Target, bacterial large ribosomal subunit protein uL24: MRTMKIKTGDRVEVLAGKDRGKSGKVIQTFPPERRVVVEGLGRLTRHLRARGNQKGQLVTFWRPVDVSNVALLCPKCGKKTRVGAKTLDTGKRVRVCKKCHETI

Starting design, an 80-residue minibinder: SRRERRERIIRSLRRRLRRLYRELGMDIEDIIGAEDLQDFIMFFFQLLDQVAPNMSPEEVRRFRREAEEIARELREALRQ

Computed backbone of the complex, before any changes:
């Protein structure tokens, strides 16, 4: 099973479907399901009823998107990119942008 | 059949998840009709993150553990 390379905090662009071309920050990942939640996309709002000392409130859900349908927006060069990896001299593995080759 | 057993397991997992939602104050019947169980599990984790500040750490851990167990059992059932 391939390791999911998109992490919380990344900005991504949606590549397919009705949200194609839209972008946002990854706010949650589900690695076993290979899905990510992109803030601002797939919004659903529902009411949470008051219970005990907890007040009722509106909660927002974001429909998860398959990781194969997003691309990383590189924080260094700003382009849609695939994520590469390299091993530092310390033995630590880091992500790199395959377009500008900077560490992400 | 294997299909029938899987369907029974999924129905049981759905009932368990619905109970967790209700414990947090949400009925998911309006949502269930449109989405599969994996989506509702992922939505539950989003719900939990939003309500966690108003809950004791012990309650949050219980809900998270139960939802993670449902997710694990579902992945196993789909794998056959």
């Amino acid at each position: 099973m391939r390791t999911m390379k998109i992490k919380t905090g990344d900005r991504v662009e949606v590549l397919a479907g009705k949200d194609r071309g839209k972008s946002g920050k990854v706010i949650q990942t589900f690695p076993p399901e290979r899905r990510v939640v992109v803030e601002g996309l797939g919004r659903l709002t529902r009411h949470l009823r008051a219970r005990g000392n907890q007040k009722g409130q509106l909660v927002t859900f974001w429909r998860p998107v398959d990781v194969s349908n997003v691309a990383l927006l590189c924080p260094k060069c700003g382009k849609k990119t695939r994520v590469g990896a390299k091993t530092l001299d310390t033995g630590k593995r880091v992500r790199v942008c395959k377009k500008c080759h900077e560490t992400i | 059949s294997r299909r029938e057993r899987r369907e029974r397991i999924i129905r049981s997992l759905r009932r368990r998840l619905r109970r967790l939602y209700r414990e947090l104050g949400m009925d998911i019947e309006d949502i269930i009709g449109a989405e599969d169980l994996q989506d509702f599990i992922m939505f539950f984790f989003q719900l939990l993150d939003q309500v966690a500040p108003n809950m004791s750490p012990e309650e949050v851990r219980r809900f998270r553990r139960e939802a993670e167990e449902i997710a694990r059992e579902l992945r196993e059932a789909l794998r056959q």

The site lay mostly on the target's strands, where Phe30, Leu44, Leu48, Val59 and Phe61 offered a nonpolar surface among several arginines. The binder met it with its second helix and the preceding loop, while its third helix reached target Pro32 and Glu33. All structures and outcomes here were predicted by computation and judged at the interface, with nothing measured.

Round 1 put glutamine in place of Glu23 and alanine in place of Gln46, which was likely neutral for binding relative to the start. Position 23 kept its backbone hydrogen bond to target Arg51, while Ala46 lost contact with target Phe61 and Trp62. The pose shifted, and new contacts, including a salt bridge from binder Asp30 to target Arg46, may have compensated. Neither mutation was kept.

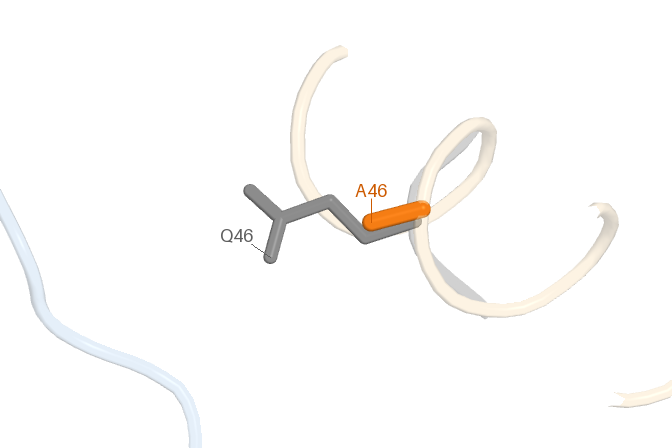
Alanine in place of Gln46, with the old binder laid onto the new pose; old side chains are gray, new ones orange and target residues blue, though none is close enough here. Dashes in these pictures mark polar contacts in a single prediction; the discussion ignores those that don't recur across predictions.

Round 2, tyrosine in place of Ile31 and serine in place of Phe43, versus the start: predicted to be far weaker. Ile31 had rested against target Arg46 and Phe61, and Phe43 against target Leu44, Phe61 and Arg63. No reliable pose emerged. Losing the aromatic ring at 43 was a plausible cause, but the mutations could not be separated.

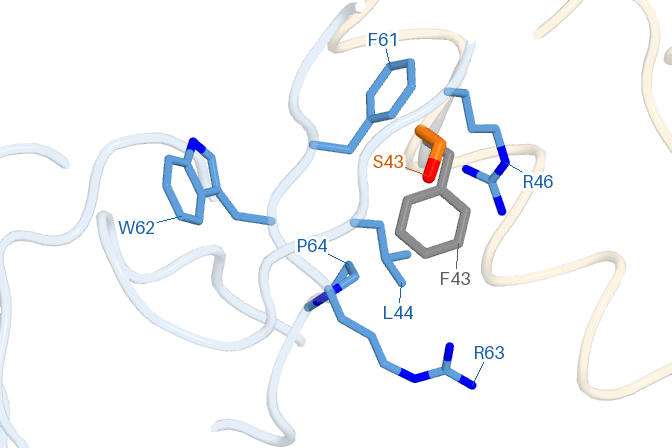
Serine in place of Phe43, with target Leu44, Arg46, Phe61, Trp62, Arg63 and Pro64.

With threonine in place of Ile31 and phenylalanine in place of Leu47 in round 3, the complex was expected to form far less readily. Thr31 made no lasting contact, while Phe47 retained leucine's partners, target Leu48, Val59 and Phe61. The backbone hydrogen bond between binder Gly25 and target Arg49 disappeared. Either poorer loop packing or added bulk at 47 could have been responsible.

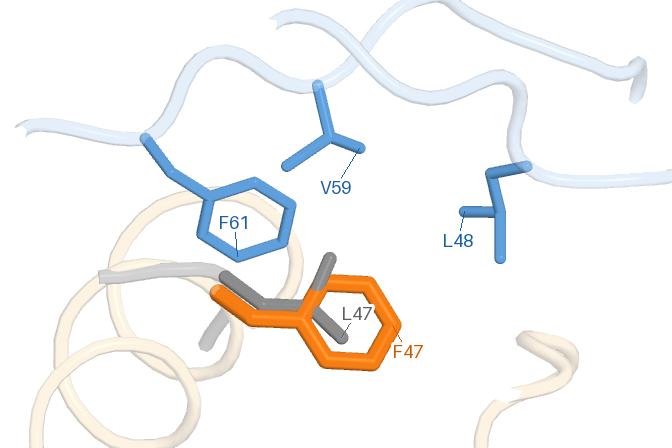
Phenylalanine in place of Leu47, with target Leu48, Val59 and Phe61.

The round 4 mutant, threonine in place of Arg75, was predicted to bind less avidly than the start. Arginine had lain against target Pro32 and formed a salt bridge with target Glu33. Threonine did neither, presumably lacking both the reach and the charge.

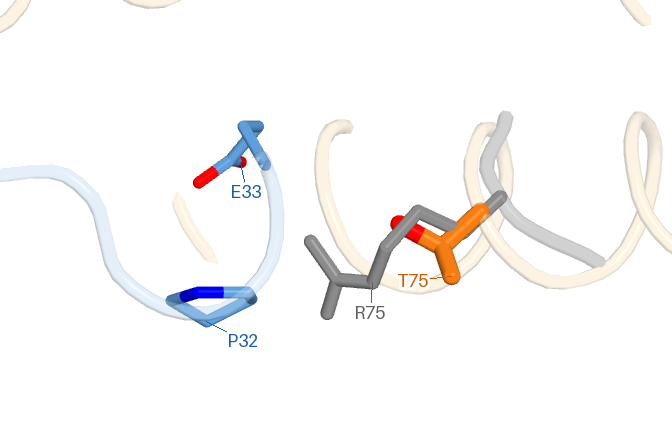
Threonine in place of Arg75, with target Pro32 and Glu33.

Round 5, aspartate in place of Glu23, was a probable wash and was not kept. The hydrogen bond to target Arg51 persisted. It came from the binder's backbone, which may explain why side-chain length mattered little.

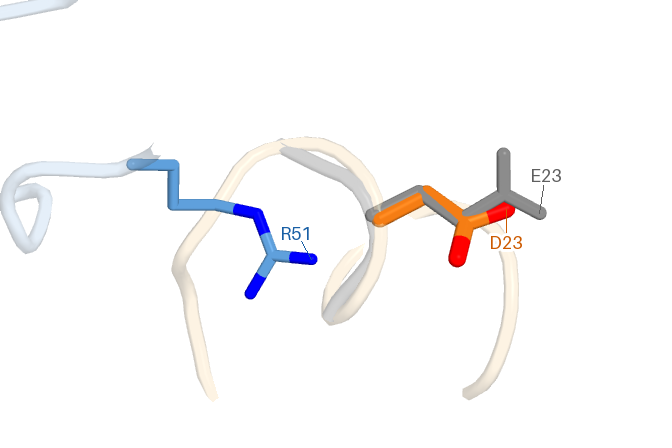
Aspartate in place of Glu23, with target Arg51.

In round 6, threonine in place of Met26 was likely neutral for binding. Methionine had touched target Arg46, Leu48 and Phe61. Threonine kept only Leu48 of these but hydrogen-bonded to the backbone of target His47, and binder Asp30 paired with target Arg46. Polar gains apparently offset the lost packing, and the start remained the best design so far.

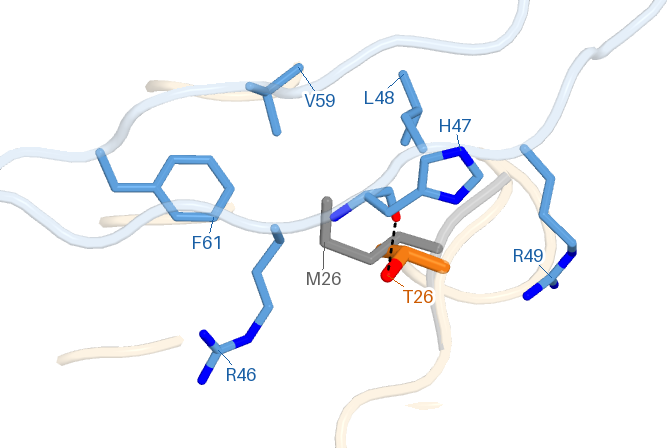
Threonine in place of Met26, with target Arg46, His47, Leu48, Arg49, Val59 and Phe61.

Round 7, glutamine in place of Leu47, versus the best design so far: computed to be much weaker. Glutamine still met target Phe61 but lost target Leu48 and Val59. The pose moved, and binder Gly25 and Gln50 lost their hydrogen bonds to the target backbone. A polar amide seemed poorly suited to this greasy patch.

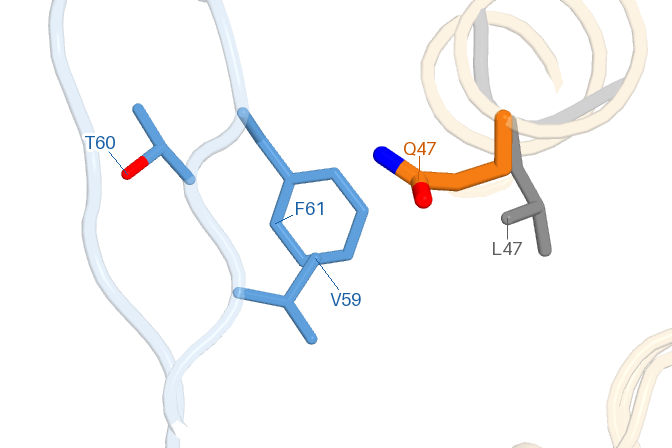
Glutamine in place of Leu47, old binder overlaid on the new pose, with target Val59, Thr60 and Phe61.

With tryptophan in place of Met42 in round 8, the complex was predicted to form much less readily. Methionine had fitted among target Phe30, Glu33, Arg35 and Pro64, whereas tryptophan reached only Phe30 and Pro64. The rigid indole was perhaps too bulky for the space.

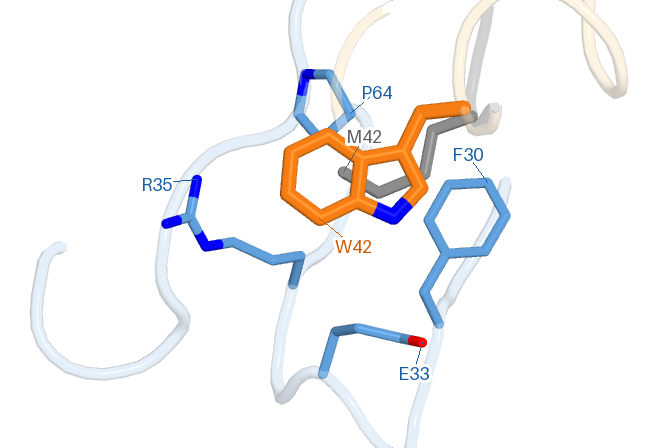
Tryptophan in place of Met42, with target Phe30, Glu33, Arg35 and Pro64.

The round 9 mutant, aspartate in place of Gly25 and tyrosine in place of Met26, was expected to bind less avidly. The backbone hydrogen bond at 25 moved from target Arg49 to Arg51. Tyr26 touched target Leu48 and hydrogen-bonded to target Gln57, but gave up target Arg46 and Phe61. Either losing glycine's flexibility or adding the ring may have unsettled the loop.

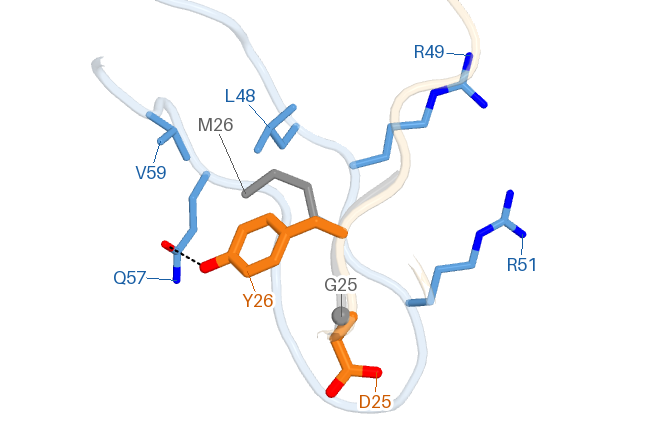
Aspartate in place of Gly25 and tyrosine in place of Met26, old binder overlaid on the new pose, with target Leu48, Arg49, Arg51, Gln57 and Val59.

Round 10, isoleucine in place of Met42, was a probable improvement and became the best design so far. Isoleucine kept methionine's partners. Elsewhere, binder Ile32 met target Arg46, binder Gln38 hydrogen-bonded to target Arg35, and binder Phe43 reached target Pro64. The compact, branched side chain may have let its neighbors settle closer.

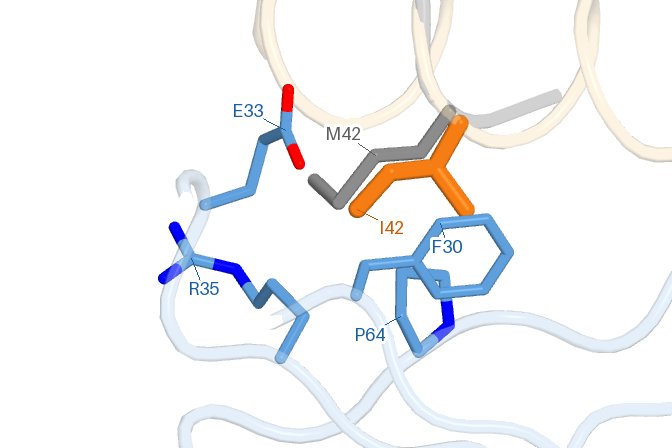
Isoleucine in place of Met42, with target Phe30, Glu33, Arg35 and Pro64.

In round 11, asparagine in place of Asp39 with methionine in place of Ile42 was likely beneficial for binding relative to the round 10 design, and both were carried forward. In that design Asp39 had formed a salt bridge with target Arg63 and touched target Pro64; Asn39 only grazed them. Met42 kept target Phe30, Arg35 and Pro64 but not Glu33. Loop contacts rearranged, and binder Leu24 gained a backbone hydrogen bond to target Gln54. With methionine restored, Asn39 alone distinguished this design from the start and so accounted for the gain over it, though its own contacts did not explain why.

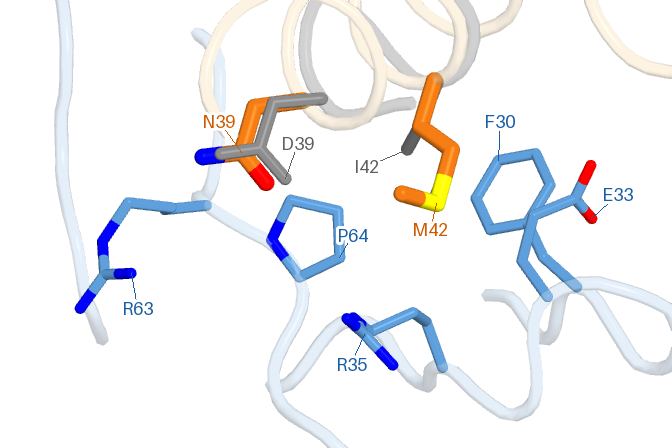
Asparagine in place of Asp39 and methionine in place of Ile42, with target Phe30, Glu33, Arg35, Arg63 and Pro64.

Round 12, aspartate in place of Ile28, versus the round 11 design: modelled as weaker. Isoleucine had leaned on target Arg46, while aspartate found no stable partner despite its complementary charge. This suggested that the arginine served as a packing surface here.

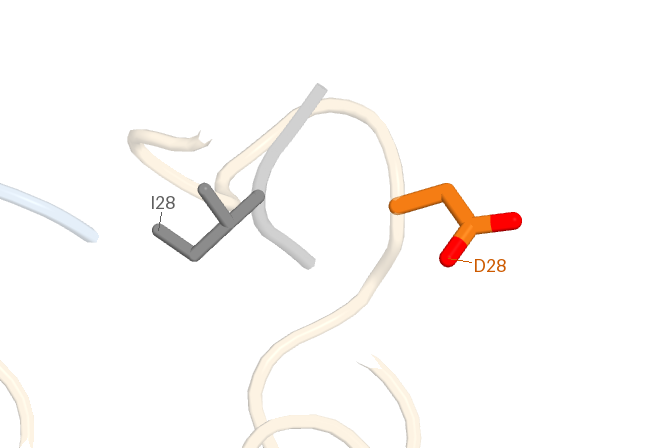
Aspartate in place of Ile28, old binder overlaid on the new pose, with no target residue near enough to draw.

With histidine in place of Asn39 and alanine in place of Arg75 in round 13, the complex was expected to form far less readily. His39 remained peripheral, brushing target Arg35, Arg63 and Pro64. Ala75 lost target Pro32 and the salt bridge to Glu33. Round 4 suggested that this loss contributed, but histidine's share was unknown.

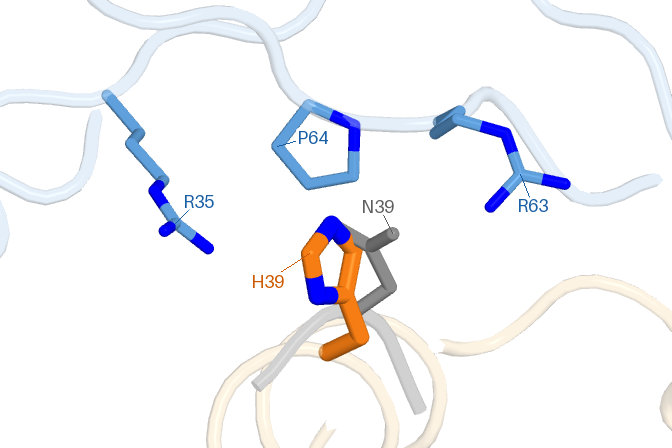
Histidine in place of Asn39, with target Arg35, Arg63 and Pro64.

The round 14 mutant, histidine in place of Gln46, was predicted to bind far less avidly. Glutamine had contacted target Phe61 and hydrogen-bonded to the backbone of target Trp62; histidine held neither. Alanine had shed the same contacts without a net penalty in round 1, albeit alongside another mutation and in a shifted pose, so a poorly accommodated ring may have mattered as well.

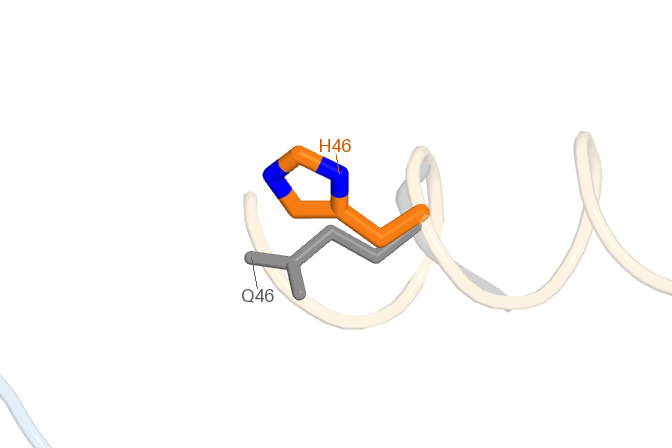
Histidine in place of Gln46, old binder overlaid on the new pose, with no target residue near enough to draw.

Round 15, tryptophan in place of Met42, now alongside Asn39, was a probable large impairment. Tryptophan retained target Phe30, Arg35 and Pro64 and added Glu33, but binder Phe43 lost target Pro64. As in round 8, crowding was plausible, and touching the same partners was evidently not enough.

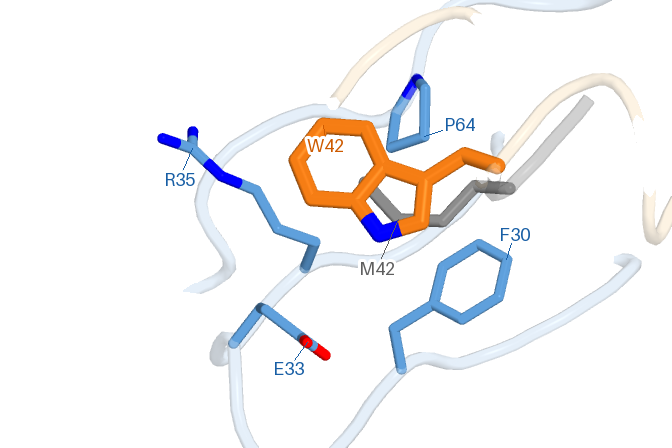
Tryptophan in place of Met42, with target Phe30, Glu33, Arg35 and Pro64.

In round 16, aspartate in place of Glu23 was likely neutral for binding relative to the best design so far, and was not kept. The backbone hydrogen bond to target Arg51 again survived.

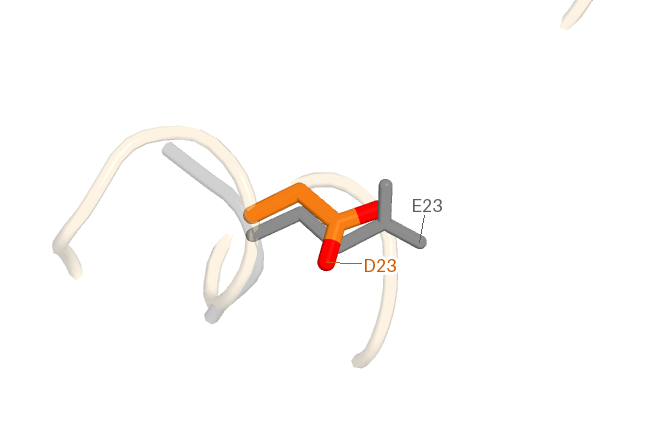
Aspartate in place of Glu23, with no target residue near enough to draw.

Round 17, tyrosine in place of Phe43, versus the best design so far: predicted to be stronger, and kept. Both rings lay against target Leu44, Phe61, Arg63 and Pro64. The hydroxyl may suit the polar surroundings of that arginine, but no new hydrogen bond appeared to explain the gain.

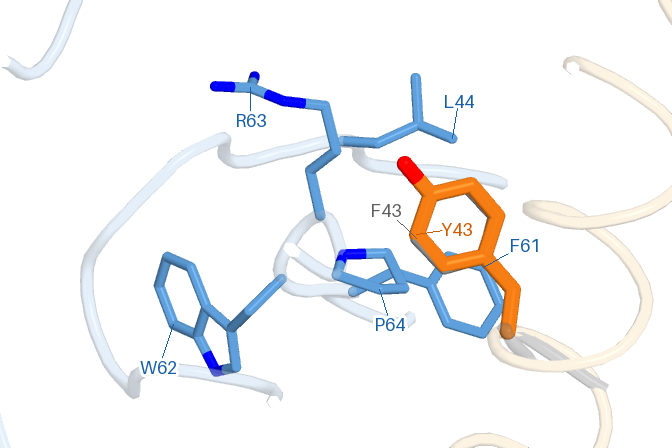
Tyrosine in place of Phe43, with target Leu44, Phe61, Trp62, Arg63 and Pro64.

The round 17 design was the best overall, with asparagine in place of Asp39 and tyrosine in place of Phe43. Its interface was confidently modelled, and it was predicted to bind far better than the start.

Final design: SRRERRERIIRSLRRRLRRLYRELGMDIEDIIGAEDLQNFIMYFFQLLDQVAPNMSPEEVRRFRREAEEIARELREALRQ

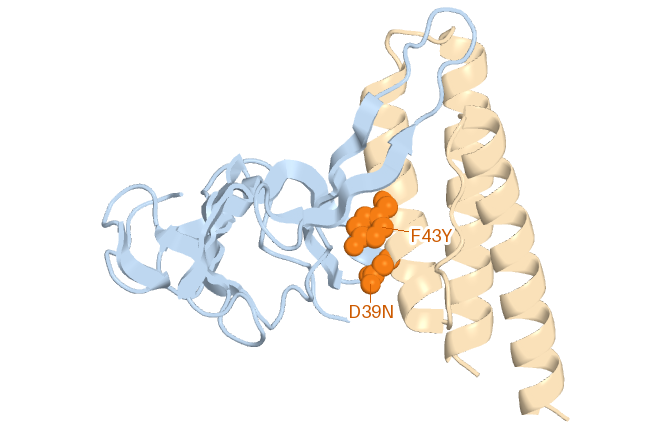
The final complex, target pale blue and binder pale orange, with side chains that differ from the start as orange spheres.

The predictions favored a largely nonpolar helix face over the target's strands. That meant an aromatic at binder position 43, preferably tyrosine, against target Leu44 and Phe61, leucine at 47 against target Leu48, Val59 and Phe61, and methionine or isoleucine at 42 beside target Phe30. Around this core they favored binder Gln46 bonding to the backbone of target Trp62, binder Arg75 pairing with target Glu33, and neutral asparagine over aspartate at 39. The binder's loop did well with Gly25 bonded to target Arg49 and nonpolar Ile28 on target Arg46, while positions 23 and 26 tolerated some change.

The predictions disfavored tryptophan at 42, histidine at 46, glutamine at 47 and short side chains at 75, as well as both double mutations that replaced binder Ile31. Although the site was rich in arginine, no design that added negative charge was predicted to bind better.